Student: The target is a helix-turn-helix transcriptional regulator from Bacteroidales: MIQNKLFRDCLAAIPAEQKAEFDLSFGIAERISEILKAKRLIQKDFARLLNKRDSEISKWLTGRHNFTTQTIARIETALGSKLISIAH

The starting design is a 77-residue minibinder: SRESRAIDAVAAILRAIMPEDKASDVRRRLFEKAERDPVARVTAEYDGMKFAAVVDRQGVAVLRVEAGGQDVYLFLN

A model of the two together, with the target as the first chain:
């Protein structure tokens, strides 16, 4: 079994800005997936609700999509749930 | 398929950092999720680390590992 120390050392190699970007994009995708599960919606249902192609929804849910604020608002409105909040 | 190869690649990486039976469980669950949805997402925990694995039909895969308040992303394909 490989030691976690070597793995943790690799974790520290990523630039902070890049990691922060991934945390946002992956976190939004994860939150959407959680909402879909809670509402018992499959991804096809989500695509229909947003009037988007299945391929577009797939790109959103992989966790690498750079969401615009407009797209975030459309998803929140369609699902009736918040994806993000502003820190104070 | 590209998807199945990506799932196997994720499992291979996980076998390097967790017991074989746990990595195989993630692999099995990814295949099960992929039958229902175009994007398969599975979470797992081991040795104080939290894992999230995501694979789509095109074989794009992301593995997020959270350890001690730090997150690492491995992008495959």
């Amino acid at each position: 079994m490989i030691q976690n120390k070597l793995f943790r050392d690799c974790l520290a190699a990523i630039p902070a800005e890049q990691k922060a970007e991934f945390d946002l994009s992956f976190g939004i995708a994860e939150r959407i997936s959680e909402i879909l599960k809670a509402k018992r919606l499959i991804q096809k249902d989500f695509a229909r609700l947003l009037n988007k192609r299945d391929s577009e929804i797939s790109k959103w849910l992989t966790g690498r999509h750079n969401f615009t604020t407009q797209t975030i608002a459309r998803i929140e409105t369609a699902l009736g749930s918040k994806l993000i909040s502003i820190a104070h | 398929s590209r998807e199945s190869r990506a799932i196997d690649a994720v499992a291979a990486i996980l076998r390097a950092i967790m017991p074989e039976d746990k990595a195989s469980d993630v692999r099995r669950r990814l295949f099960e999720k992929a039958e229902r949805d175009p994007v398969a997402r599975v979470t797992a925990e081991y040795d104080g680390m939290k894992f999230a694995a995501v694979v789509d039909r095109q074989g794009v895969a992301v593995l997020r590992v959270e350890a001690g308040g730090q997150d690492v992303y491995l992008f495959l394909n």

How does it sit?

Tutor: Its four strands lie against the target's helices, covering target Phe22, Phe26 and Thr62, while its first helix reaches target Phe7. All structures and outcomes here are computed, not measured.

Student: Call the best design so far the template. The first step is I17F, where the binder's helical Ile17 touches target Phe7. What happens?

Tutor: It is predicted to bind better and becomes the template. Phe17 reaches target Asn4 and Leu6 as well as Phe7, so the ring probably fills this patch more fully. Binder Ala16 gains a backbone hydrogen bond to target Asn4, though binder Asp71 loses its salt bridge to target Lys19.

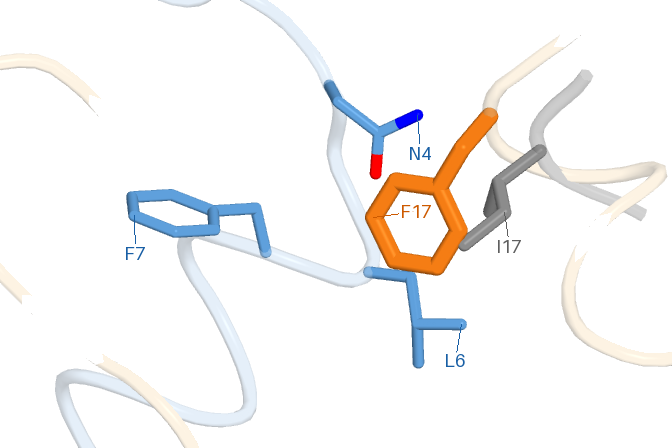
I17F, with the old side chain gray, the new one orange, and target Asn4, Leu6 and Phe7 blue. Only one of the repeated predictions is pictured each time, with dashes for its possible hydrogen bonds; the text follows the consensus of the predictions, so the two can differ.

Student: And P38S+V39K? Loop residue Pro38 touches target Gln43. Val39, on strand 1, bonds to Gln43 through its backbone and meets target Ser58, Leu61 and Thr62.

Tutor: Computed binding goes down sharply, and no reliable placement emerges. Burying lysine's charge may be the trouble, but the two substitutions cannot be separated.

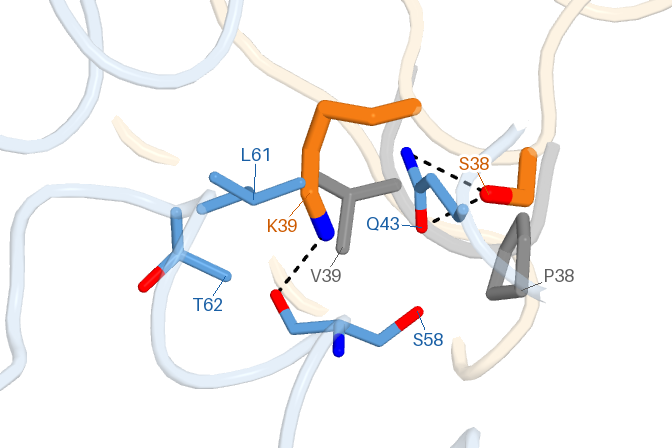
P38S+V39K beside target Gln43, Ser58, Leu61 and Thr62.

Student: What about R41K? Arg41, on strand 1, lies against target Glu30 and hydrogen-bonds to target Ser33 and the Leu61 backbone.

Tutor: The calculation strongly disfavors it, leaving the binder's position uncertain. Lysine keeps the charge, so arginine's reach and branched hydrogen-bonding tip probably matter.

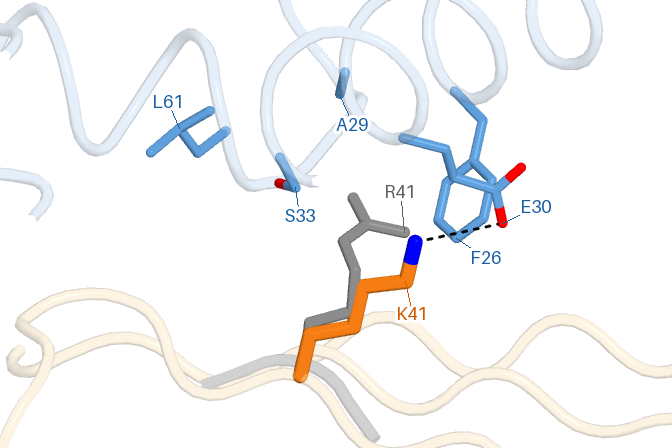
R41K beside target Glu30, Ser33 and Leu61.

Student: L74Q changes a strand 4 leucine that touches target Leu6 and Cys10. How does it fare?

Tutor: The modelled interface deteriorates. Gln74 meets target Phe7 instead, and binder Phe17 loses target Leu6. A polar amide seems a poor match for this greasy patch.

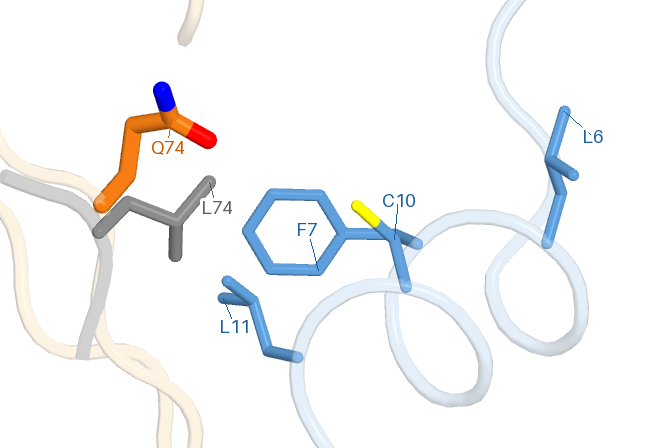
L74Q with target Leu6, Phe7 and Cys10.

Student: What of V39T, at the valine against target Ser58, Leu61 and Thr62?

Tutor: Computed binding is about the same, so the template keeps valine. Thr39 retains the contacts and adds hydrogen bonds to target Ser58, which may only repay the cost of taking its hydroxyl out of water.

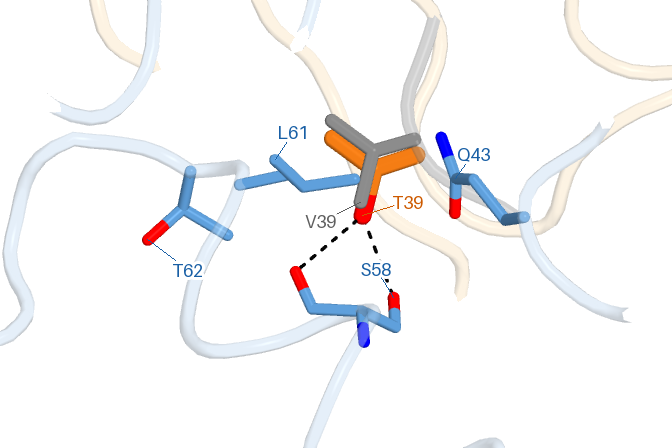
V39T with target Gln43, Ser58, Leu61 and Thr62.

Student: And Y73E? Tyr73, on strand 4, rests against target Phe22 and Phe26 and hydrogen-bonds to target Asp23.

Tutor: It is predicted to bind far worse, with no dependable arrangement. Likely causes are the lost aromatic packing and a negative charge beside Asp23.

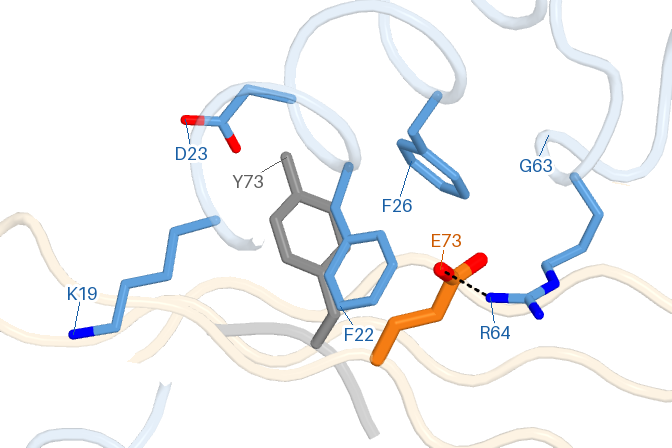
Y73E near target Phe22, Asp23 and Phe26.

Student: V65I enlarges a strand 3 valine touching target Phe7. What follows?

Tutor: The prediction is essentially unchanged, and valine stays. Ile65 still meets Phe7, while some neighboring contacts drop away. The extra carbon apparently adds little.

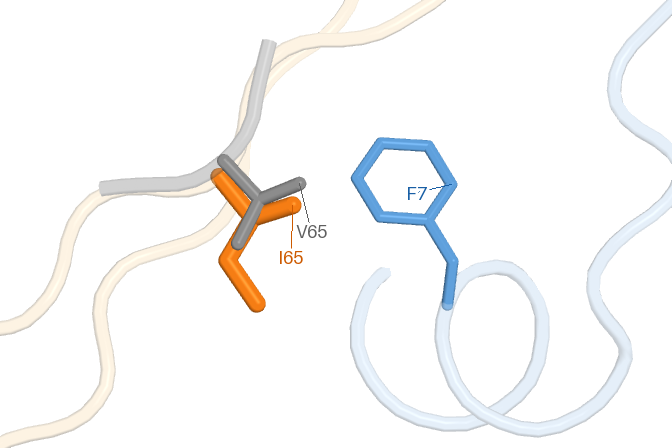
V65I beside target Phe7.

Student: What about V39L+R41F, changing the strand 1 residues against target Thr62 and Glu30, respectively?

Tutor: The pair is computed to be very unfavorable, and the complex is unresolved. Phenylalanine cannot make arginine's hydrogen bonds and leucine may crowd its site, but neither can be singled out.

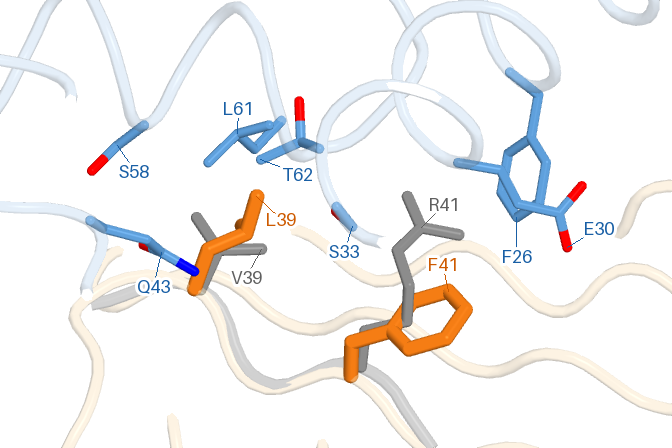
V39L+R41F laid onto the template's pose, with target Glu30, Ser33, Leu61 and Thr62.

Student: And V54K, where Val54 on strand 2 touches target Phe26 and Thr62?

Tutor: Predicted binding falls steeply, without a trustworthy pose. A long, charged side chain probably cannot settle where valine sits against the ring.

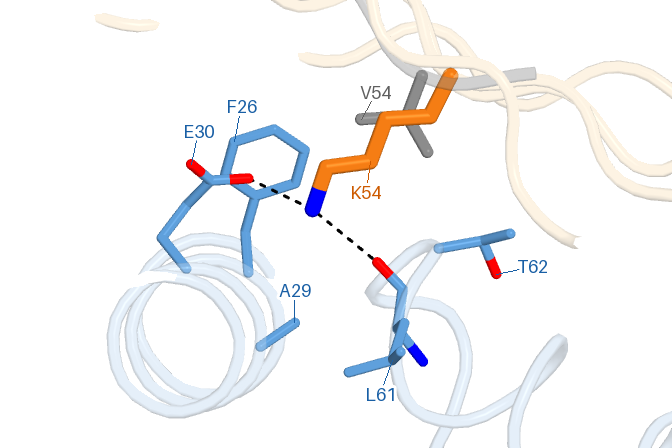
V54K near target Phe26 and Thr62.

Student: R41W puts tryptophan in place of the arginine bonded to target Ser33 and Leu61. What is the result?

Tutor: The modelled interface deteriorates greatly. Trp41 touches target Phe26, Ala29, Glu30 and Ser33 and keeps the Leu61 bond, but loses the Ser33 bond. The binder shifts, perhaps pushed by the bulk, and its Phe17 leaves target Asn4 and Leu6.

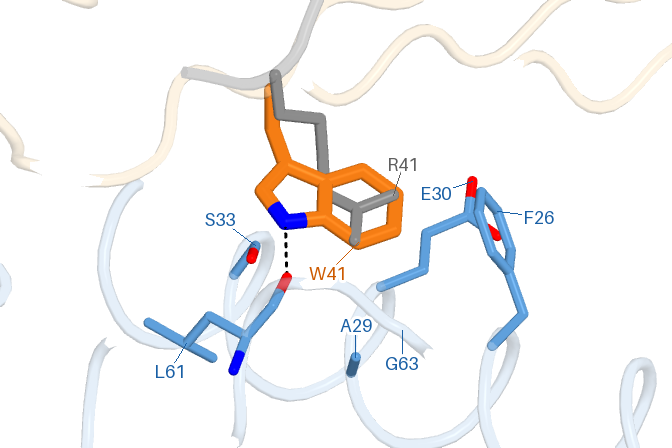
R41W among target Phe26, Ala29, Glu30, Ser33 and Leu61.

Student: How about R41K+A67S? Besides the arginine at target Glu30, it changes strand 3's Ala67, which touches target Ile2 and Phe7.

Tutor: It is heavily disfavored by the calculation, with no clear docking. R41K does that alone, so this says little about serine.

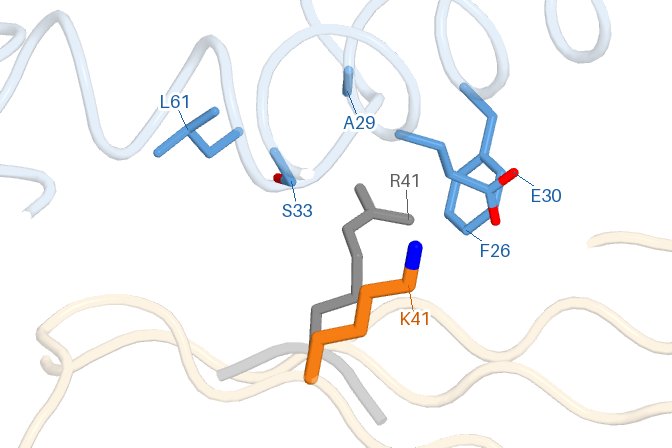
R41K, from R41K+A67S, with target Glu30, Ser33 and Leu61.

Student: And R41N, a shorter polar residue facing target Glu30, Ser33 and Leu61?

Tutor: Computed binding drops a long way. Asn41 bonds to Ser33 but loses Glu30 and Leu61, suggesting that the Ser33 bond alone is insufficient.

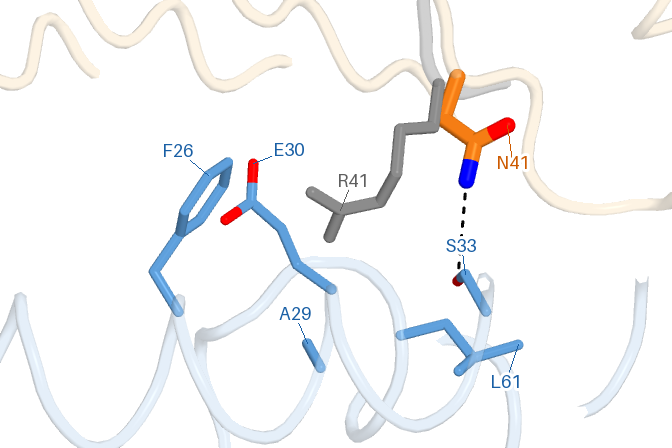
R41N near target Glu30, Ser33 and Leu61.

Student: What does V65D do at the valine against target Phe7?

Tutor: It is predicted to bind much worse, and its placement is unreliable. Since isoleucine is tolerated, the likely problem is a charge against the nonpolar ring.

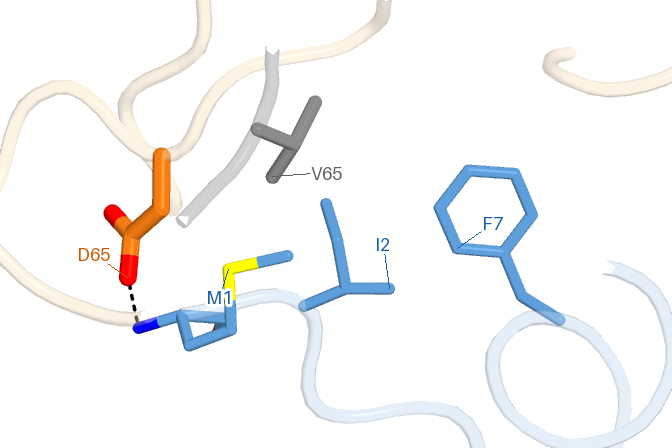
V65D with target Met1, Ile2 and Phe7.

Student: And D71S? Asp71, on strand 4, lies close to target Asp23.

Tutor: Computed binding goes up greatly, and this becomes the template. Ser71 only grazes target Leu11, Lys19 and Asp23, while binder Gln70 gains a hydrogen bond to Lys19. The benefit probably comes largely from removing repulsion between the aspartates.

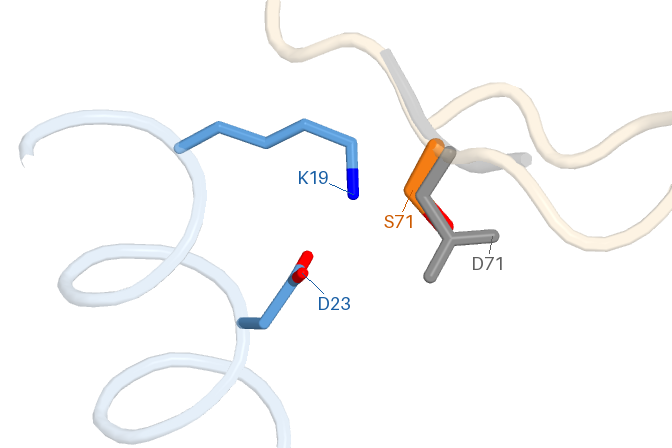
D71S beside target Lys19 and Asp23.

Student: Y73R replaces the tyrosine against target Phe22, Asp23 and Phe26. How does that go?

Tutor: It is computed to be highly unfavorable, with no settled binding geometry. Arginine could in principle pair with Asp23, but both charges fare badly here, which points to a need for the ring.

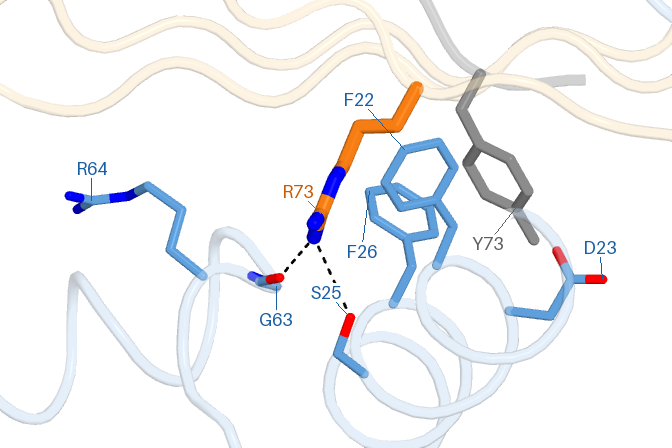
Y73R near target Phe22, Asp23 and Phe26.

Student: What about S71W, where serine just brushes target Lys19 and Asp23?

Tutor: The calculation disfavors it. Trp71 presses on Asp23, and binder Gln70 loses its bond to Lys19. A large ring probably obstructs this charged spot.

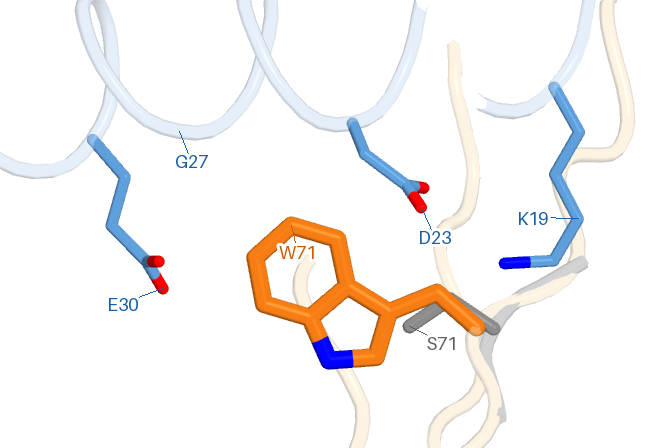
S71W with target Lys19 and Asp23.

Student: And A67D+L74F? In the template, Ala67 touches target Ile2 and Phe7, and Leu74 touches target Cys10.

Tutor: The modelled interface improves, and both are kept. Phe74 reaches target Leu6 as well as Cys10, while Asp67 keeps Phe7 and loses Ile2. Fuller packing by the ring is plausible, but neither substitution appears alone, so credit cannot be assigned.

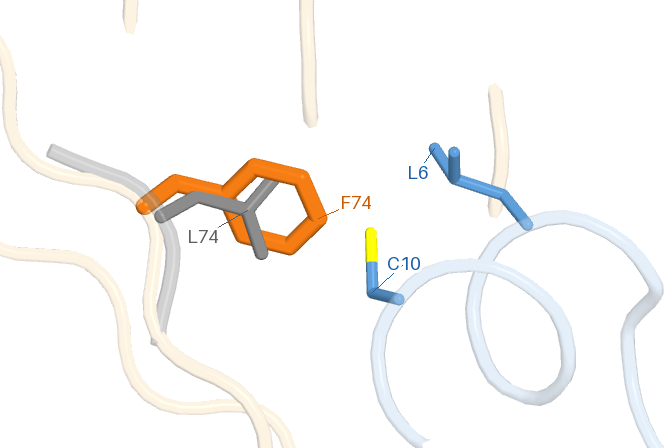
L74F, from A67D+L74F, beside target Leu6 and Cys10.

Student: Which design ranks highest overall?

Tutor: I17F+A67D+D71S+L74F, predicted to bind far better than the start: SRESRAIDAVAAILRAFMPEDKASDVRRRLFEKAERDPVARVTAEYDGMKFAAVVDRQGVAVLRVEDGGQSVYFFLN

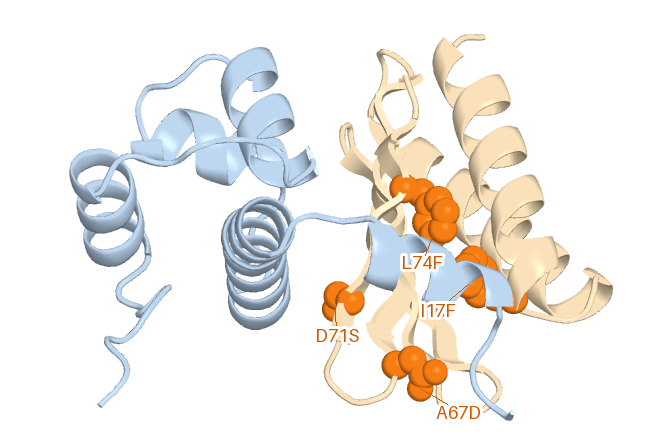
The final complex, with the target pale blue, the binder pale orange, and side chains that differ from the start as orange spheres.

Student: So what does this target want from a binder?

Tutor: The predictions favor nonpolar cover for target Leu6, Phe7 and Cys10, from binder Phe17, valine or isoleucine at 65, and a hydrophobic residue at 74, best as phenylalanine alongside Asp67. Around target Phe26 they favor binder Val54 and Tyr73. Binder position 39 suits compact valine or threonine, and 41 calls for arginine, which forms a salt bridge with target Glu30 in the final model. At binder 71, near target Asp23, small neutral serine is preferred to an acid or a bulky ring. The predictions argue against replacing binder Arg41, and against putting charge at binder 54, 65, 73 and probably 39.